Fitting a helical minibinder to a putative Se/S carrier protein

This site poses a problem of mixed chemistry: a binder must cover nonpolar side chains on a helix and neighboring strands while accommodating the charged groups and exposed backbone around them. The target is a putative Se/S carrier protein-like domain-containing protein from the Terrabacteria group, and the binder is a 75-residue minibinder. All structures and binding effects here are predicted by computation rather than measured in a laboratory.

Target sequence: MRKKREQLIITFSTTTEAMRMEKFCQGQDLPGRIIPLPSEISAGCGLAWKTDPDQKPVFLEKLRQAGIEWDSMIVLKI

Starting binder sequence: MSKDQKMKILLKAFKKRFARFKKERPGTPEDFYIKNRRLFREGVKKIAGDNEDVIGLYLRFFDFQFEMLLEEINN

Predicted starting complex, target first:
């Protein structure tokens, strides 16, 4: 049985935002992966990025510096 | 309807297909994967066109969902 843990969920308004996030994270070796948007969240794109909550400061710095857009960052236990 | 709204509908349809397969187990996971990956790719292509970057994004999503299905079945 899999234990749920707190995760940082980054949401997107569009598929283009999700695509740019994935490409950026792969190029920067940033941790995480694309997942289905959790049912608890309403967003314009049905995909989200999942990573560890402790990555939030690093993501905020790197995404803002690189001009990578996202909709919201939410911590959920999933 | 926007392209992103159509994608959300497609994702929901395939989420139901995964859930149905997990519950009913009507065949092998390999046969499910081969058939449904092709159908999913065609669905993404119909919405997004021949944009290989977008198709690749959604296929990686599909493959991850299938890996999760296999883990659940094997437990």
């Amino acid at each position: 049985m899999r234990k749920k843990r707190e995760q940082l969920i980054i949401t997107f308004s569009t598929t283009t935002e999700a695509m740019r996030m994935e490409k950026f994270c792969q190029g920067q070796d940033l941790p995480g992966r694309i997942i289905p948007l959790p049912s608890e969240i309403s967003a314009g794109c049905g995909l989200a990025w999942k990573t560890d909550p402790d990555q939030k400061p690093v993501f905020l710095e790197k995404l803002r510096q690189a001009g990578i857009e996202w909709d919201s960052m939410i911590v959920l236990k999933i | 309807m926007s392209k992103d709204q159509k994608m959300k509908i497609l994702l929901k349809a395939f989420k139901k297909r995964f859930a149905r397969f997990k519950k009913e187990r009507p065949g092998t996971p390999e046969d499910f994967y081969i058939k449904n990956r092709r159908l999913f790719r065609e669905g993404v292509k119909k919405i997004a066109g021949d944009n290989e970057d977008v198709i690749g994004l959604y296929l990686r999503f599909f493959d991850f969902q299938f890996e999760m299905l296999l883990e659940e079945i094997n437990n």

Each mutant makes one substitution in the running best, initially the starting binder, and is compared with it.

We begin with p.Tyr58Leu, in the binder's third helix. The tyrosine hydrogen-bonds to target Thr15 and rests against both Thr15 and Leu47. In the model, the substitution appears to leave binding essentially unaffected. Leucine keeps only the packing against Thr15, and binder Asp4 also loses its hydrogen bonds to that threonine, so these bonds seem dispensable here. Tyrosine stays.

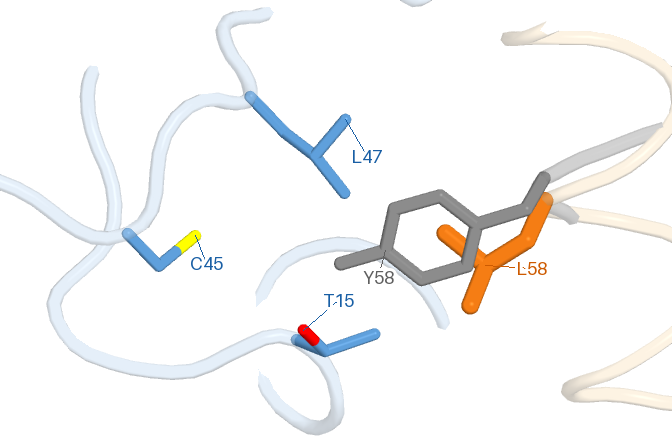
The p.Tyr58Leu site, with the old side chain gray, the new one orange, and target Thr15, Cys45 and Leu47 blue. Only one of the repeated predictions is pictured each time, with dashes for its possible hydrogen bonds; the text goes by what most predictions agree on, which may be fewer bonds.

Farther along that helix, p.Met68Trp replaces a methionine that makes no lasting contact with the target. Predicted binding improves. Tryptophan lies against target Arg2, and binder Phe64 gains contacts with target Ile35, Pro36 and Lys50. The broad indole probably offers the arginine a surface that methionine cannot. Trp68 is carried forward.

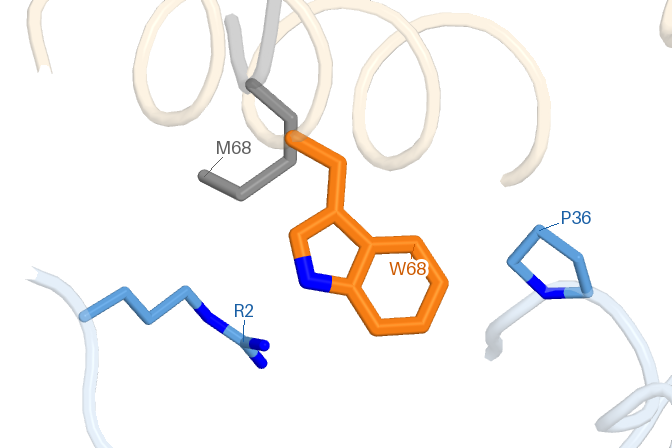
Close-up of p.Met68Trp with target Arg2 and Pro36.

The substitution p.Glu72Asp shortens an acidic side chain that has no steady partner on the target. The computed effect is favorable, and Asp72 is kept. The aspartate only grazes target Met1 and Arg2, too little to explain the gain.

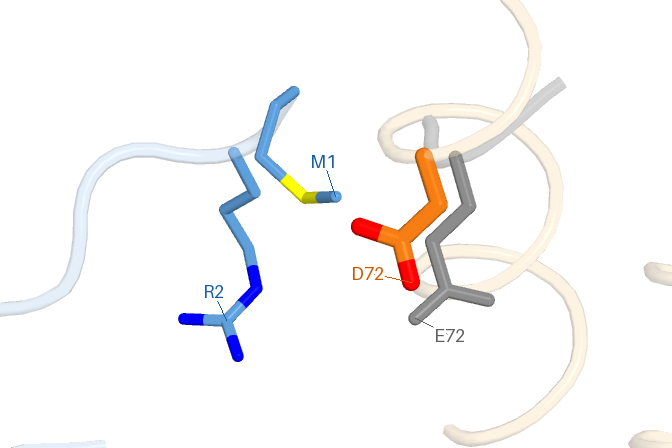
Close-up of p.Glu72Asp with target Met1 and Arg2.

Next, p.Phe64Ser removes a ring lying across target Arg33, Ile35, Pro36 and Lys50. This mutant is expected to bind more tightly than the running best. Serine touches target Ile35 and hydrogen-bonds to the backbone of Ile34, while binder Asp72 gains a bond to the backbone of target Arg2. A compact polar group may suit this strand's exposed backbone better than a ring does. Ser64 joins the running best.

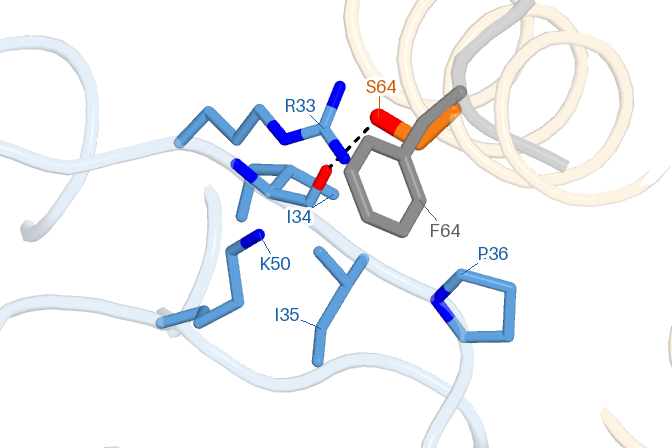
The p.Phe64Ser site beside target Arg33, Ile34, Ile35, Pro36 and Lys50.

At the binder's C terminus, p.Asn75Phe changes a residue that touches target Met1 and shares a backbone-to-backbone hydrogen bond with it. Modeling suggests that the binder loses affinity. Phenylalanine still contacts Met1, but the bond is gone, perhaps because accommodating the ring shifts the main chain. Asparagine is retained.

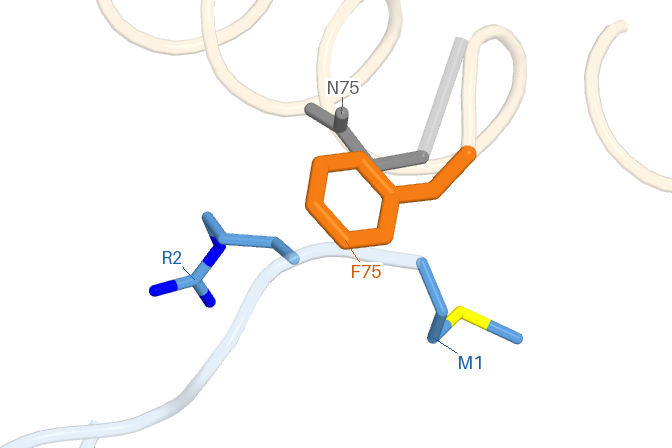
Close-up of p.Asn75Phe with target Met1 and Arg2.

In p.Asp72His, an imidazole replaces the carboxylate of a residue bonded to the backbone of target Arg2. The predicted outcome, relative to the running best, is a large loss. Histidine scarcely reaches Arg2, and binder Trp68 parts from target Arg2 and Ile78, so the damage may come from disturbing the neighboring packing. Aspartate stays.

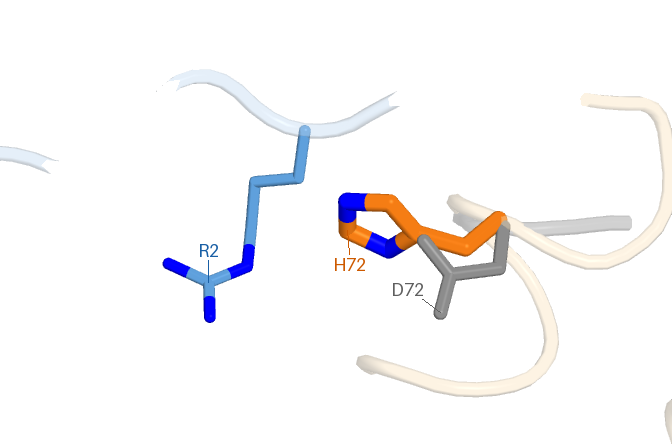
The p.Asp72His site near target Arg2, with the old binder laid onto the new pose.

Now consider p.Phe61Ala, midway along the third helix, where the ring contacts target Pro36 and Leu47. As modeled, it appears to enhance binding greatly. Alanine sits against target Ile35 and Pro36, and the binder's first helix gains contacts: Lys8 with target Gly46, and Leu11 and Lys15 with target Pro36. The ring has probably been propping the surfaces apart, which shows how a residue can touch the target and still hinder the fit. Ala61 is carried forward.

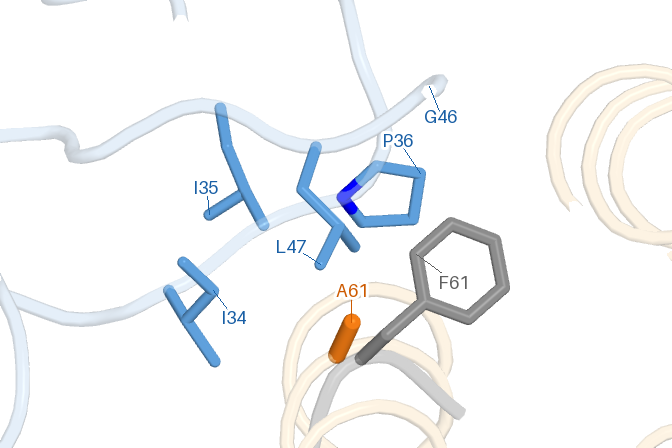
The p.Phe61Ala site among target Ile34, Ile35, Pro36, Gly46 and Leu47.

In the first helix, p.Lys8Asn replaces a lysine that bonds to the backbone of target Ser42 and lies along Cys45 and Gly46. Predicted binding holds. Asparagine bonds instead to the backbone of target Ala43 and Gly44 and keeps the packing, apparently an even trade within one loop. Lysine remains.

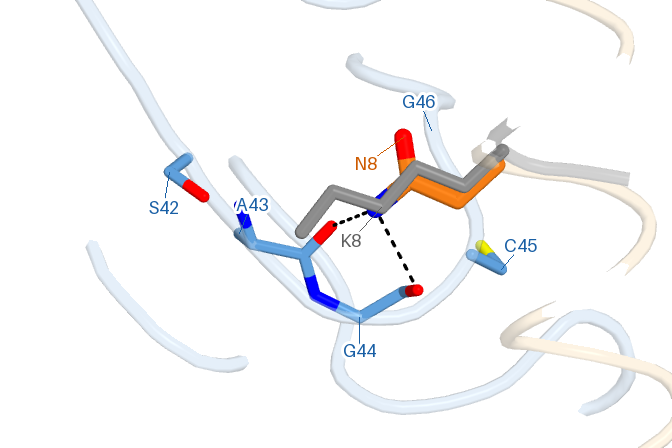
The p.Lys8Asn site beside the target loop from Ser42 to Gly46.

With p.Asp72Met, the binder gives up an aspartate that now makes both a salt bridge and a backbone hydrogen bond with target Arg2. The computed result is no appreciable effect. Methionine only brushes Arg2, so those polar links seem inessential in this background, and their loss alone is unlikely to explain the histidine result. The running best is unchanged.

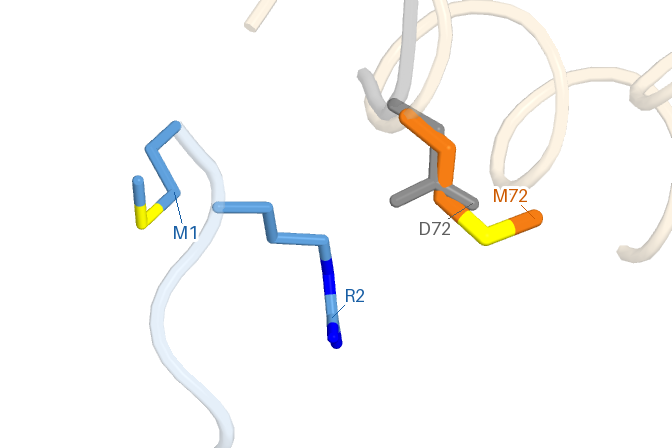
Close-up of p.Asp72Met with target Met1 and Arg2.

The substitution p.Tyr58Phe removes the hydroxyl that bonds to target Thr15. This mutant is expected to bind about as well as the running best. The ring still rests on target Thr15 and Leu47, again suggesting that the hydrogen bond adds little. The substitution is not adopted.

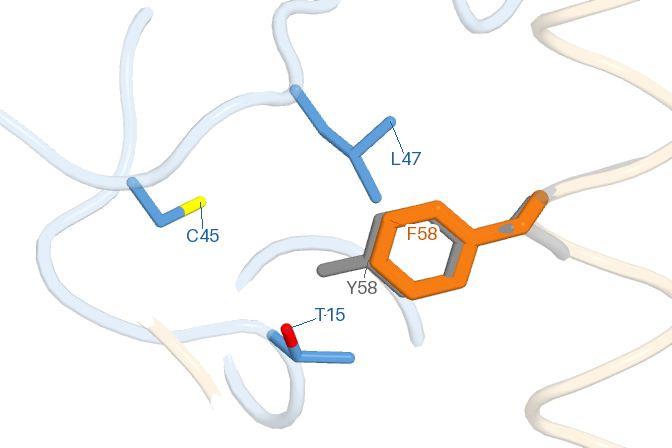
Close-up of p.Tyr58Phe with target Thr15, Cys45 and Leu47.

In p.Ser64Asn, the outgoing serine touches target Arg33 and Ile35 and hydrogen-bonds to Arg33 and the Ile34 backbone. Modeling suggests that the binder retains its affinity. Asparagine keeps the Arg33 packing and the Ile34 bond, consistent with that backbone bond being the useful feature of both residues. Serine stays.

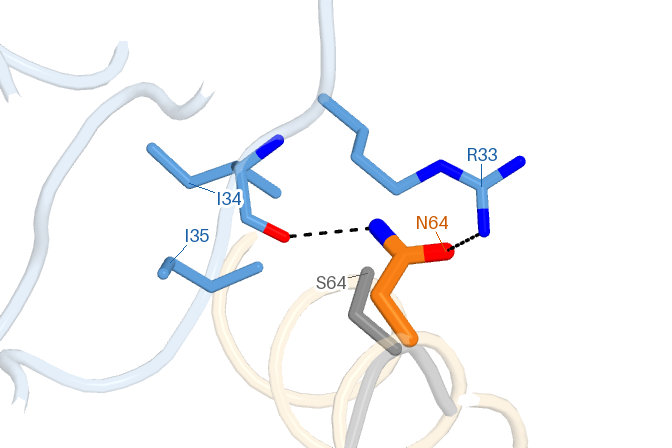
The p.Ser64Asn site beside target Arg33, Ile34 and Ile35.

The substitution p.Leu57Trp enlarges a third-helix residue nestled among target Ala18, Met19, Glu22, Ile34 and Leu47. Against the running best, the predicted outcome is a large loss. Tryptophan touches only target Thr15 and Met19, and binder Val54 loses contact with both. The indole is probably too bulky for the hollow between the target's helix and strands. Leucine is retained.

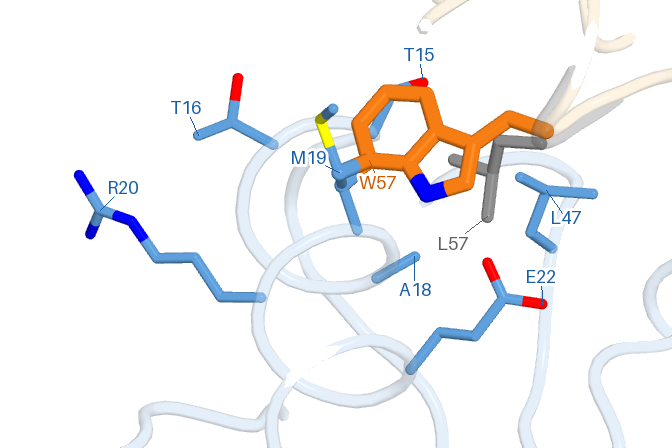
The p.Leu57Trp site, with target residues including Thr15, Ala18, Met19, Glu22 and Leu47.

Near the binder's N terminus, p.Asp4Asn neutralizes a residue that touches target Thr14 and bonds to the side chain and backbone of Thr15. In the model, binding appears unaffected. Asparagine preserves these interactions and also reaches target Cys45, so the charge seems unnecessary. Aspartate remains.

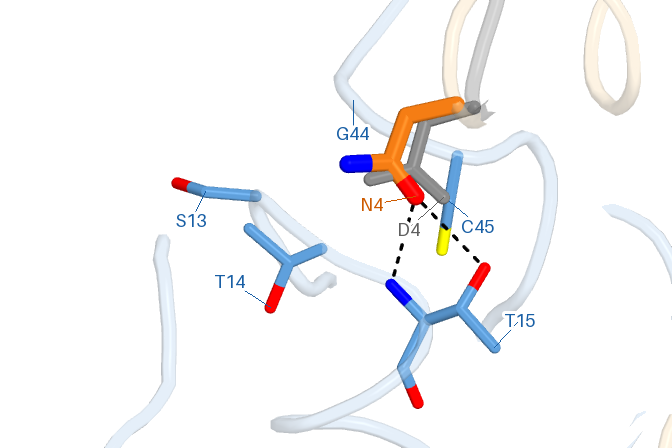
The p.Asp4Asn site among target Ser13, Thr14, Thr15, Gly44 and Cys45.

With p.Tyr58Ile, a branched aliphatic residue replaces the ring that contacts target Thr15 and Leu47. Computed binding holds. Isoleucine keeps only the Leu47 contact, whereas leucine keeps only Thr15, so the position seems to accept several hydrophobic shapes. Tyrosine stays.

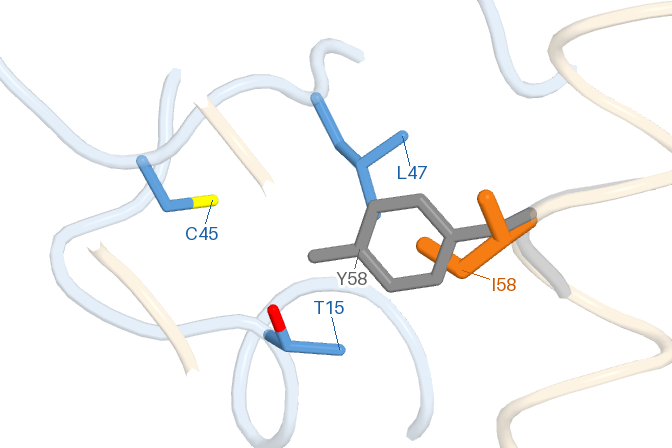
Close-up of p.Tyr58Ile with target Thr15, Cys45 and Leu47.

The substitution p.Glu67Tyr replaces a third-helix glutamate that forms a salt bridge with target Arg33. The prediction is essentially no effect. Tyrosine leans against the same arginine, and this packing may compensate for the lost ion pair. Glutamate is kept.

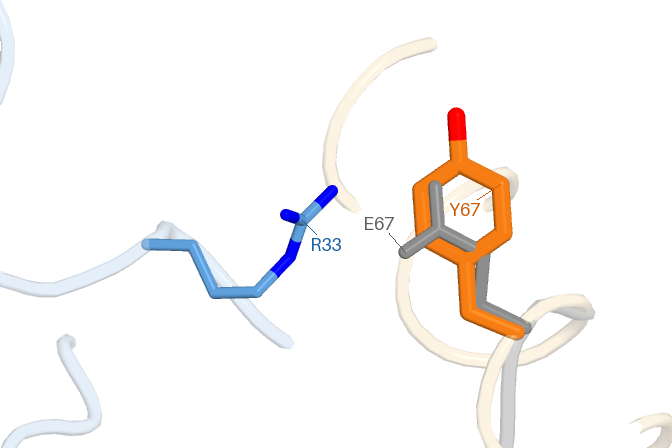
Close-up of p.Glu67Tyr with target Arg33.

In p.Leu57Phe, a phenyl ring takes the place of the leucine bridging target Ala18, Met19 and Glu22 to Ile34 and Leu47. The mutant is predicted to bind about as well as the running best. Phenylalanine keeps all those partners and adds target Thr15. The hollow apparently admits a single ring, though not tryptophan's fused pair. Leucine remains.

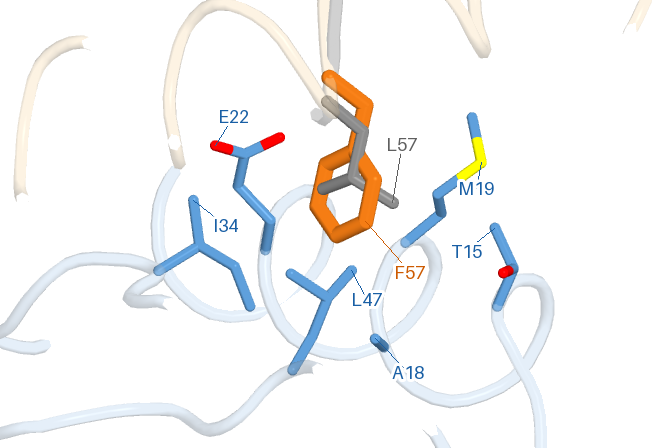
The p.Leu57Phe site among target Thr15, Ala18, Met19, Glu22, Ile34 and Leu47.

Late in the third helix, p.Glu71Gln removes the charge from a residue lying against target Arg2. Modeling suggests that affinity is retained. Glutamine makes the same contact, which therefore seems not to depend on charge. Glutamate stays.

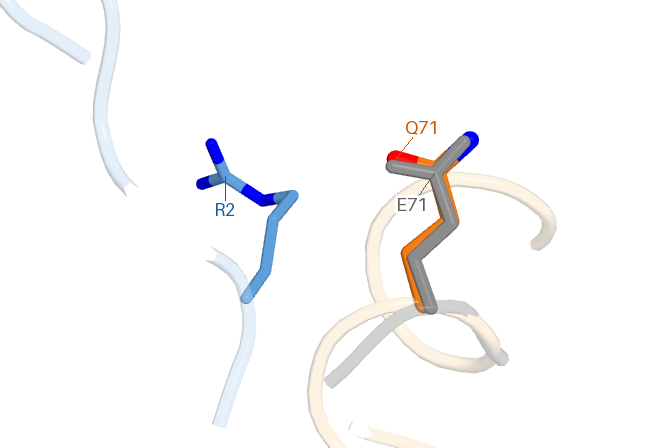
Close-up of p.Glu71Gln with target Arg2.

The substitution p.Leu11Phe enlarges a first-helix residue that covers target Pro36, Gly46 and Leu47. Compared with the running best, the predicted outcome is a wash. Phenylalanine keeps target Pro36 and Leu47 but loses Gly46, and probably provides similar nonpolar cover. Leucine is kept.

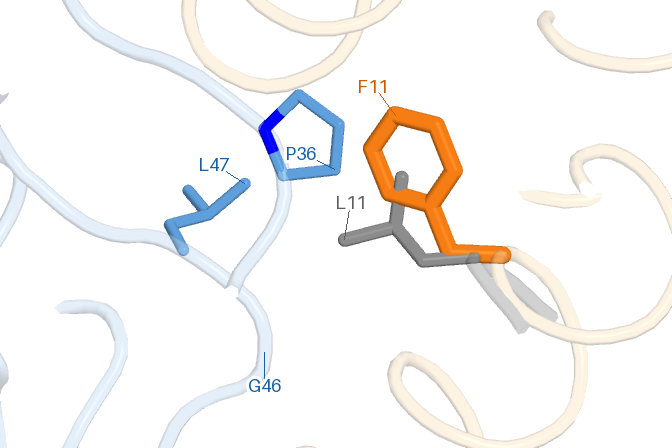
Close-up of p.Leu11Phe with target Pro36, Gly46 and Leu47.

The best design overall combines p.Phe61Ala, p.Phe64Ser, p.Met68Trp and p.Glu72Asp. It is predicted to bind far better than the starting binder, and its interface is modeled with confidence.

Final binder sequence: MSKDQKMKILLKAFKKRFARFKKERPGTPEDFYIKNRRLFREGVKKIAGDNEDVIGLYLRAFDSQFEWLLEDINN

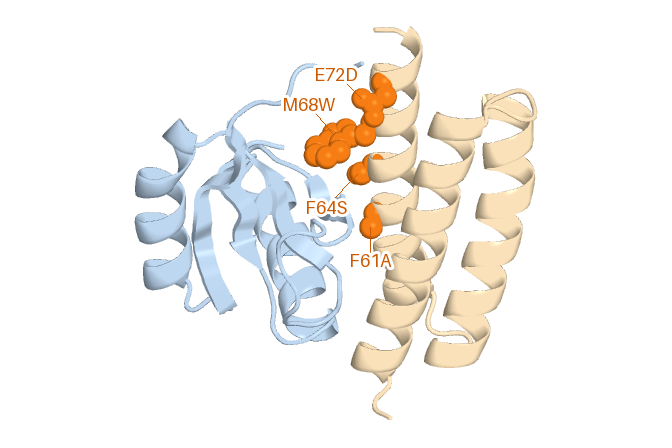
The whole final complex, with the target pale blue, the binder pale orange, and side chains that differ from the start as orange spheres.

For this target, the predictions favor a nonpolar center with carefully sized side chains. Binder position 57 takes leucine or phenylalanine, as does position 11, while position 58 accepts varied hydrophobic residues. Position 61 does far better with alanine than with phenylalanine, probably because both helices can then settle around target Pro36.

Around that center, the predictions favor polar side chains that reach the target's backbone: serine or asparagine at binder position 64, with aspartate or asparagine serving equally at 4, and lysine or asparagine at 8. Near the target's N terminus, they favor binder Trp68 against target Arg2, aspartate or methionine at binder position 72, and binder Asn75 beside target Met1. The binder charges tested at 4, 8, 67, 71 and 72 each appear individually dispensable. The residues to avoid in the binder are tryptophan at 57, histidine at 72, and phenylalanine at 61, 64 or 75.